# A nanobody against SH3 domain-binding glutamic acid-rich-like protein

The target is SH3 domain-binding glutamic acid-rich-like protein from Chrysomelidae.

Target sequence: MVIEVYISLICGNTEIKSRQQRILSILDSKSIKYKIVDISGENNEESKRFMHENATEKGGTMSDPDPKFPLPPQFFNDGSYCGDYNSFDEANELGELKKFLRIEDKAFVEMETGMANKEIEVE

Starting nanobody, numbered sequentially along the chain: EVQLLESGGGEVQPGGSLRLSCAASGFNFVGYDLSWYRQAPGKQREWVSTIIGGGDTYYAESVKGRFTISRDNAKNTLYLQMSSLRAEDTAVYYCARNNLVYYGGRPIPETVWGQGTLVTVKP

Here is the predicted structure of the unmutated complex.
């Protein structure tokens, strides 16, 4: 299981840069494992296309509240869409980030699966 | 779940050719670096070739000029075209997904392995 955070490392929009810095700081502080997927630059066109085609929430900003294409940051879990910045921010404020990212709670999983699991791989 | 399934191994004469395939599922294939490794009987597993997400390719010196790594992102498939095969190329060949993840702000290497496919070059 890998959380994939789509970001634009080369970005002229100050609000988007601030959003990206904030979400990475939060993920680091909560010890959430993640991969960075950069959509900027000439070699990243396929990742950019994937984000645009598979992110259903646009992540509007104050300057662009209804963007034509989904804006970074965008969150995926093993290729399954989780949400945009606004959904991440709301989940964080509610203490529900792991639910938003679909991260399995180890205690919850152990209670539901009983004695059957010998090894639990987080991947 | 992440799966890597190798195929295309078999017996071949010296100087012959084989094409190995690795079918990938359970992750966003485009966003990851992919590699081939091999393990000869009684030896440690050794790196053969890597193709990174942007398409650049890298080869171990022992296979340079004889092996070609490629990927088909539409089919989620990694390939290894082997030519001018020698007895020393006899090994179990493994597909691998290489990744760098972050945890608590620290980068950590992460590799997922396939089960392998046997290549035998008859003397």
């Amino acid at each position: 299981m890998v959380i994939e955070v789509y970001i634009s490392l080369i970005c002229g929009n100050t609000e988007i840069k601030s959003r990206q810095q904030r979400i990475l700081s939060i993920l680091d502080s909560k010890s959430i494992k993640y991969k960075i997927v950069d959509i900027s630059g000439e070699n990243n066109e396929e990742s950019k296309r994937f984000m645009h085609e598979n992110a259903t929430e646009k992540g509007g900003t104050m300057s662009d509240p209804d963007p034509k294409f989904p804006l970074p940051p965008q969150f995926f879990n093993d290729g399954s869409y989780c949400g945009d910045y606004n959904s991440f921010d709301e989940a964080n404020e509610l203490g529900e980030l792991k639910k938003f990212l679909r991260i399995e709670d180890k205690a919850f999983v152990e209670m539901e699966t009983g004695m059957a699991n010998k090894e639990i791989e987080v991947e | 779940e992440v799966q890597l399934l190798e195929s295309g191994g078999g017996e071949v004469q010296p100087g012959g050719s084989l094409r190995l395939s690795c079918a990938a599922s359970g992750f966003n294939f485009v966003g990851y670096d992919l590699s081939w490794y091999r393990q000869a009987p009684g030896k440690q597993r050794e790196w053969v070739s890597t193709i990174i997400g942007g398409g650049d390719t890298y080869y171990a010196e022992s296979v340079k000029g004889r092996f070609t790594i490629s990927r088909d992102n539409a089919k989620n498939t990694l390939y290894l075209q082997m030519s001018s095969l020698r007895a020393e190329d006899t090994a179990v060949y493994y597909c691998a997904r290489n990744n760098l993840v972050y945890y608590g702000g620290r980068p950590i290497p992460e590799t997922v392995w396939g089960q392998g496919t046997l290549v035998t070059v008859k003397p």

All structures and binding effects here come from computation, not from experiment.

## CDR2 and CDR1

Problem: Binder Gly54, in CDR2, only grazes target Asn43. What happens when p.Gly54Ser gives it a small polar side chain?

Solution: Predicted binding is essentially unchanged, and glycine stays. Ser54 rests against Asn43, but closer contact with this target loop apparently adds little.

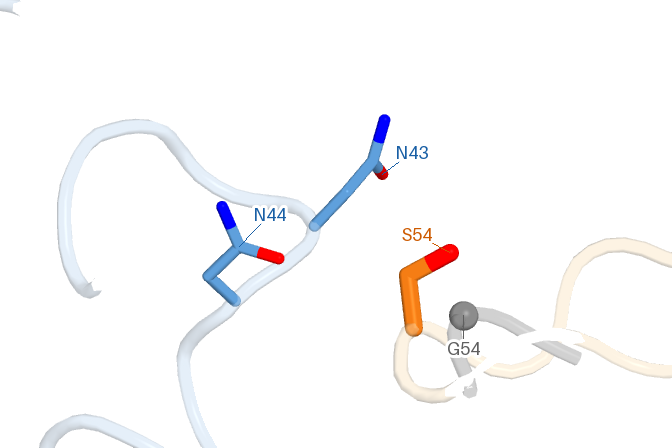
Close-up of p.Gly54Ser, with the old residue in gray, the new one in orange, and target Asn43 and Asn44 in blue. Only one of the repeated predictions is pictured each time, with dashes for its possible hydrogen bonds; the text counts only contacts that most of the models share.

Problem: In CDR1, binder Asn28 hydrogen-bonds to target Tyr6 and lies against Phe50. How does p.Asn28Thr compare?

Solution: Predicted affinity increases greatly, making this the best design so far. Thr28 keeps those contacts, adds backbone and side-chain hydrogen bonds to target Glu4, and nestles against Glu4, Tyr6, Phe76 and Gly79. Nearby, binder Val30 gains contact with target Ser47 and Phe50, and binder Tyr32 packs against Glu4. Threonine's hydroxyl and methyl groups probably suit this partly polar, partly aromatic patch and help seat the whole loop.

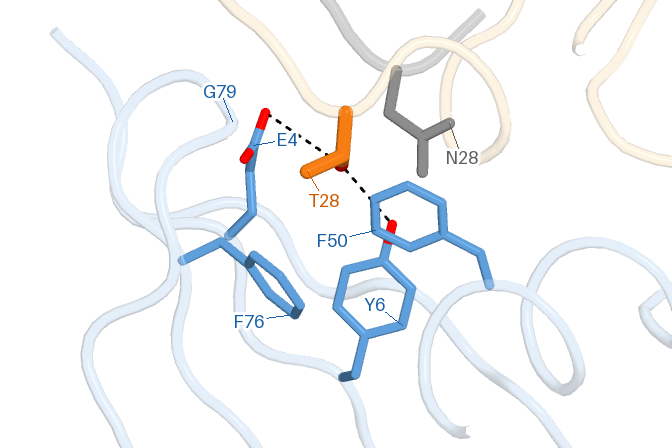
The p.Asn28Thr mutation among target Glu4, Tyr6, Phe50, Phe76 and Gly79.

## Around the target's helix and lysines

Problem: Binder Val30 sits against Glu46, Ser47 and Phe50 on a target helix, while Glu110 in CDR3 forms a salt bridge with target Lys33. What follows from p.Val30Tyr/p.Glu110Leu?

Solution: The pair is predicted to destabilize the complex severely and is dropped. No reliable binding geometry emerges. Tyrosine may crowd the helix, and leucine cannot form the salt bridge, but this candidate does not separate the effects.

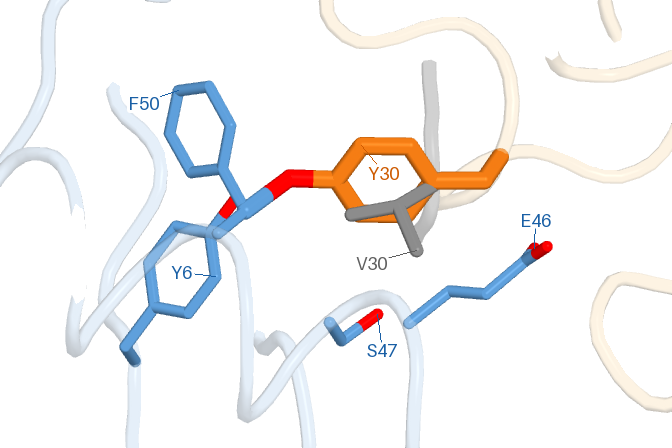
The p.Val30Tyr mutation beside target Tyr6, Glu46, Ser47 and Phe50.

Problem: Binder Asn99, in CDR3, hydrogen-bonds to target Lys35. What does a negative charge do here, in p.Asn99Asp?

Solution: Predicted binding is reduced, so asparagine stays. Asp99 does lie against Lys35 and form a salt bridge. However, binder Thr28 loses its hydrogen bond to target Tyr6 and its packing with Glu4 and Phe76, while gaining a hydrogen bond to the Gly79 backbone. The new charge pair seems to come at the expense of CDR1's fit.

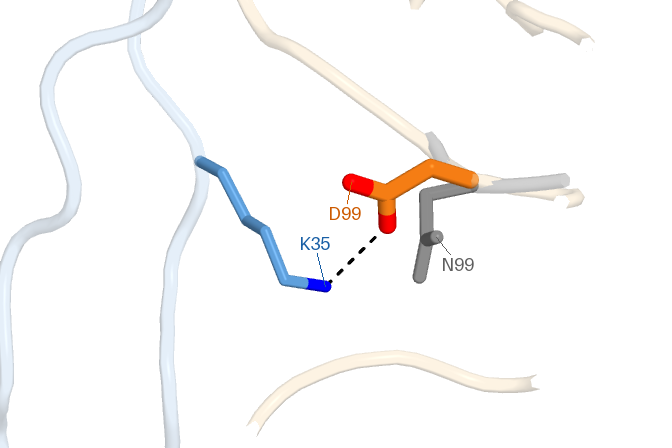
The p.Asn99Asp mutation next to target Lys35.

Problem: Neither Ile52 nor Gly53, in the binder's CDR2, makes lasting contact with the target. How does p.Ile52Thr/p.Gly53Ser fare?

Solution: It is predicted to strengthen binding, and both mutations join Thr28 in the best design so far. Thr52 still has no persistent partner, and Ser53 only brushes target Asn44. These contacts do not explain the gain, and neither mutation can be credited alone.

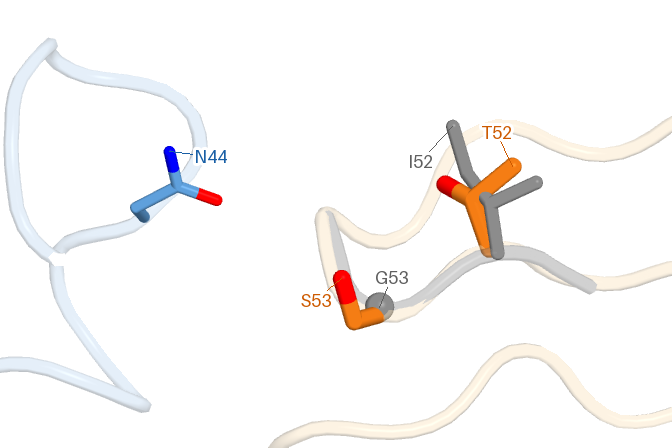
The p.Ile52Thr/p.Gly53Ser pair with target Asn44.

## CDR3 and the other loops along the target's edge

Problem: Binder Gly105, in CDR3, hydrogen-bonds through its backbone to target Asp28. What is the effect of p.Gly105Asn?

Solution: The mutation is computed to be highly unfavorable, and glycine is retained. The nanobody can no longer be placed with confidence. Glycine may allow a backbone turn or a close approach to Asp28 that asparagine hinders.

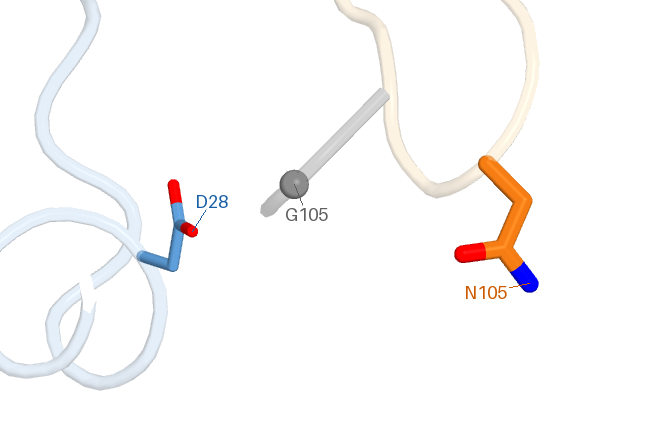
The p.Gly105Asn variant laid onto the earlier design's pose, near target Asp28.

Problem: Binder Tyr102, in CDR3, makes a backbone-to-backbone hydrogen bond with target Tyr34 and leans on Tyr34 and Ile36. Binder Val30 meets target Glu46, Ser47 and Phe50. What comes of p.Val30Lys/p.Tyr102Val?

Solution: Predicted affinity decreases sharply, and neither mutation is kept. With no dependable pose, the reasons are tentative. Valine may cover too little of the target strand, or lysine may fit the helix poorly despite the nearby negative charge of Glu46.

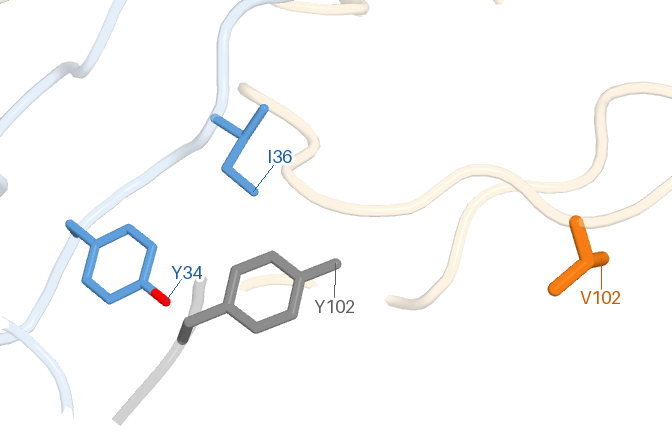
The p.Tyr102Val mutation overlaid on the earlier design's pose, with target Tyr34 and Ile36.

Problem: Binder Phe27, in CDR1, lightly touches target Glu4, Asp78 and Gly79, while Val101 in CDR3 rests on target Val2 and Lys33. Where does p.Phe27His/p.Val101Asp lead?

Solution: This candidate is predicted to weaken binding greatly and is set aside. Its placement is uncertain. Aspartate might pay a price for shedding water where valine made nonpolar contact, and histidine might alter the shape of CDR1. Either or both could be responsible.

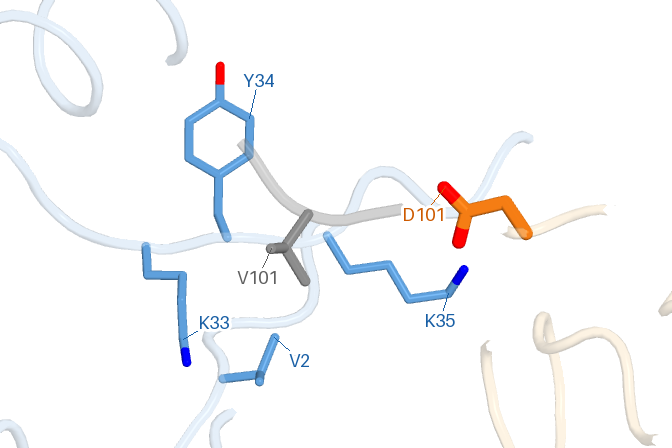
The p.Val101Asp mutation laid onto the earlier design's pose, with target Val2, Lys33, Tyr34 and Lys35.

Problem: Binder Tyr103, in CDR3, lies across target Ser31 and Lys33. What happens with p.Tyr103Arg?

Solution: Predicted binding is much reduced, so tyrosine stays. No convincing arrangement of the complex is found. A plausible reading is that the flat ring suits this loop, whereas arginine gives up the ring and brings positive charge near Lys33.

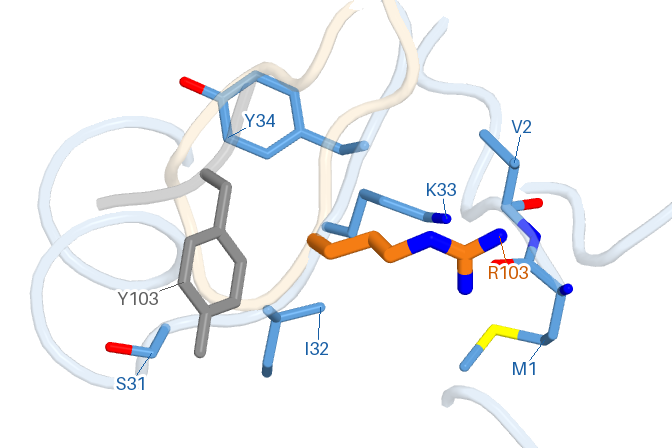
The p.Tyr103Arg variant on the earlier design's pose, with target residues including Ser31, Ile32, Lys33 and Tyr34.

Problem: Next door, binder Gly104 just skims target Asp28 and Ser31. How does the complex respond to the branched side chain of p.Gly104Ile?

Solution: Predicted affinity holds about level, and the mutation is not carried forward. Ile104 settles against Ser31. There appears to be room for bulk here, but little reward for it.

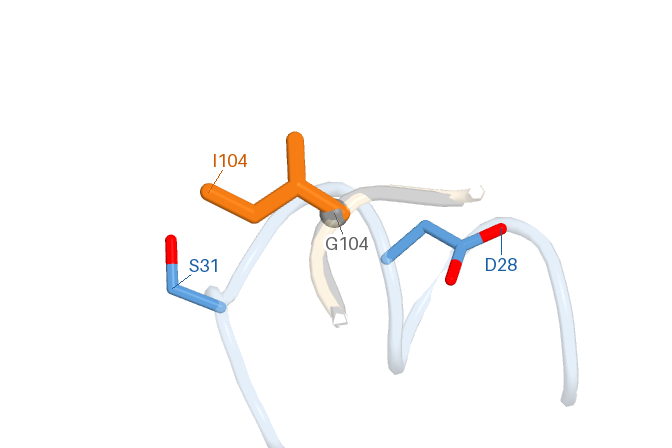
The p.Gly104Ile mutation beside target Asp28 and Ser31.

Problem: Binder Asp56, in CDR2, has only glancing contact with target Asn43, and binder Tyr103 covers target Ser31 and Lys33. What about p.Asp56Glu/p.Tyr103Asp?

Solution: Together they are computed to be strongly unfavorable and are discarded. Neither new residue can be reliably located against the target. A contribution from Glu56 cannot be excluded, but candidates with either charge at position 103 have now fared badly, which suggests that losing the ring matters.

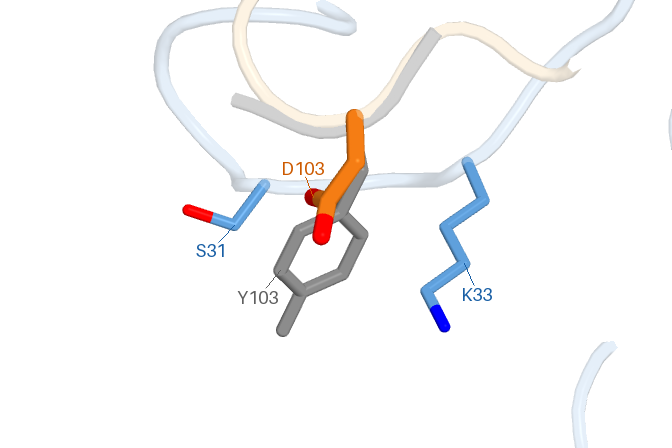
The p.Tyr103Asp mutation with target Ser31 and Lys33.

Problem: Binder Gly54 still grazes target Asn43, now with Thr52 and Ser53 preceding it in CDR2. What does a methyl group do, in p.Gly54Ala?

Solution: The change is computed to be roughly neutral, and glycine remains. Like serine, alanine makes fuller contact with Asn43, which again seems to count for little.

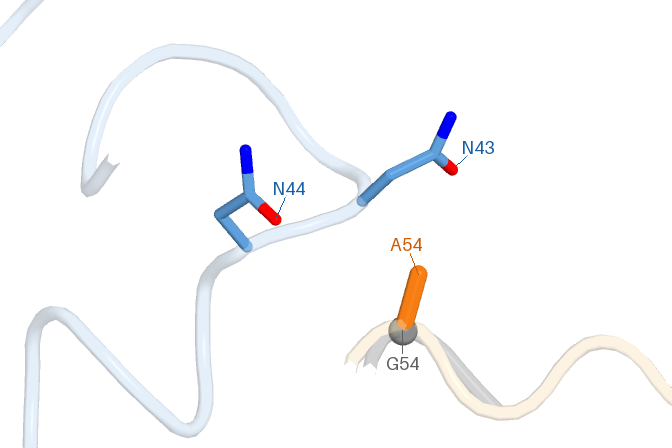
The p.Gly54Ala mutation near target Asn43 and Asn44.

## The target's strands and Lys33

Problem: Binder Tyr102 pairs its backbone with target Tyr34 and presses against Tyr34 and Ile36. What happens when p.Tyr102Phe removes its hydroxyl?

Solution: Predicted binding is about the same, so the best design so far keeps tyrosine. Phe102 preserves both the backbone hydrogen bond and the packing. The ring and main chain therefore appear to do the work.

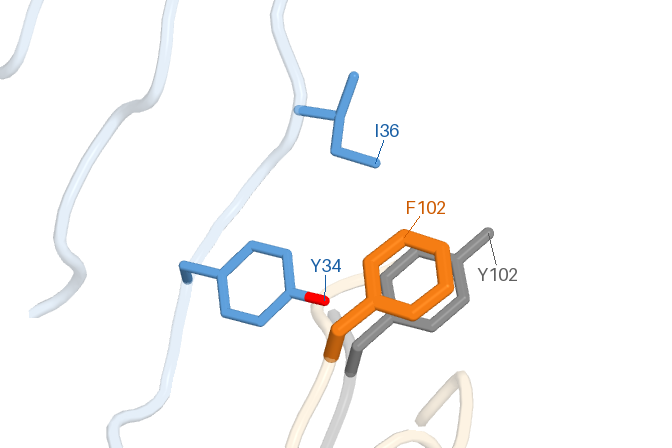
The p.Tyr102Phe mutation with target Tyr34 and Ile36, the old binder laid onto the new pose.

Problem: Binder Tyr32, in CDR1, hydrogen-bonds to target Glu4 and lies against Glu4 and Lys35. What does the same exchange do here, in p.Tyr32Phe?

Solution: It is predicted to stabilize the complex and gives the new best design so far. Phe32 keeps the packing but loses the hydrogen bond, and binder Asn99 also loses its hydrogen bond to target Lys35. Lost bonds do not explain a gain. Possibly the hydroxyl costs more to withdraw from water than its bond repays.

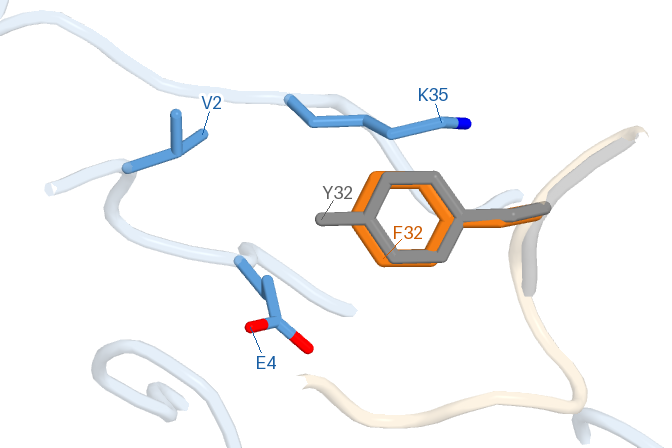
The p.Tyr32Phe mutation among target Val2, Glu4 and Lys35.

Problem: Binder Glu110 forms a salt bridge with target Lys33. How does a nonpolar replacement, p.Glu110Ile, perform?

Solution: Predicted affinity decreases steeply, and glutamate stays. Ile110 finds no consistent partner, and the nanobody adopts a different pose. The salt bridge probably helps set the binder's orientation, which would also fit the earlier candidate containing Leu110.

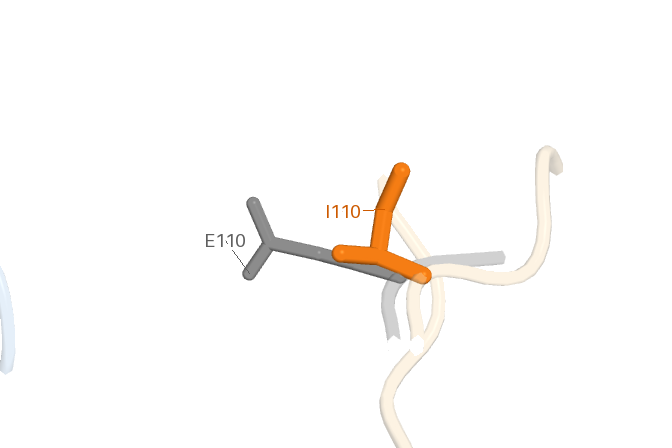
The p.Glu110Ile mutation, with the old binder laid onto the new pose and no target residue close enough to draw.

Problem: Binder Gly31, in CDR1, makes a backbone hydrogen bond to target Lys35, and binder Phe32 rests on Glu4 and Lys35. What results from p.Gly31Pro/p.Phe32Tyr?

Solution: The pair is predicted to weaken binding severely and is not kept. Pro31 retains the backbone bond and touches target Lys35 and Val37. Binder Asn99 regains its bond to Lys35, and binder Val101 reaches target Tyr34. Yet Tyr32 now packs only against Lys35, and binder Thr28 loses its hydrogen bonds and packing with target Glu4. Letting go of Glu4 is the likely cost. Restoring tyrosine undoes an earlier gain, and proline's rigid ring may add to the loss by reshaping CDR1.

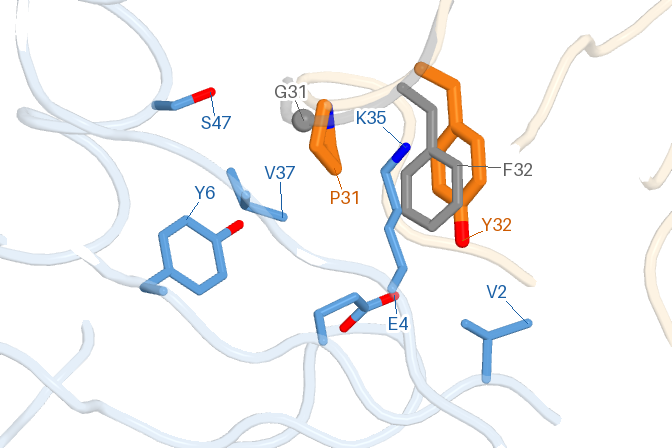
The p.Gly31Pro/p.Phe32Tyr pair with target residues including Glu4, Tyr6, Lys35 and Val37.

## The whole interface

The best design overall carries p.Asn28Thr/p.Ile52Thr/p.Gly53Ser/p.Tyr32Phe, and its predicted binding is greatly improved over the start, with a confidently modelled interface.

Final sequence: EVQLLESGGGEVQPGGSLRLSCAASGFTFVGFDLSWYRQAPGKQREWVSTITSGGDTYYAESVKGRFTISRDNAKNTLYLQMSSLRAEDTAVYYCARNNLVYYGGRPIPETVWGQGTLVTVKP

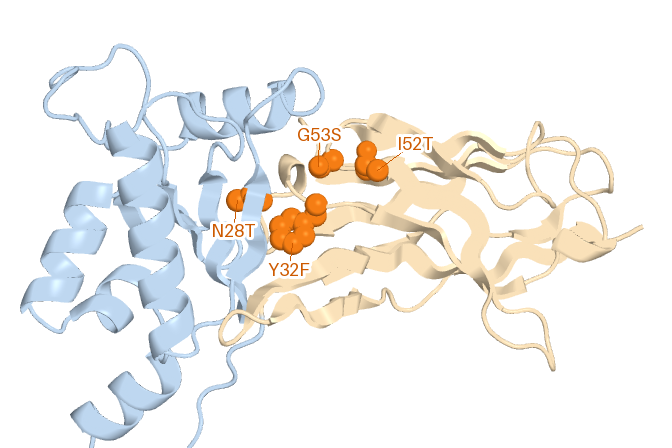
The final complex, with the target in pale blue, the binder in pale orange and the side chains that differ from the start as orange spheres.

In the binder's CDR1, the predictions favor threonine at 28, bonding to target Glu4 and Tyr6 beside Phe50 and Phe76, and phenylalanine over tyrosine at 32. Binder Val30 and Gly31 complete this surface, though each is only varied alongside another mutation. Framework Asn73, never varied, hydrogen-bonds to target Glu46. In CDR2, Thr52 and Ser53 are favored as a pair.

In CDR3, the predictions favor neutral asparagine over aspartate at 99, an aromatic ring at 102 over target Tyr34 and Ile36, tyrosine at 103, glycine at 105, and glutamate at 110 to pair with target Lys33. The side chains tried at binder positions 54 and 104 add contact without predicted benefit. The changes to avoid are those that trade the ring at 103 for a charge, remove the salt bridge at 110, or pull CDR1 away from target Glu4 and Tyr6.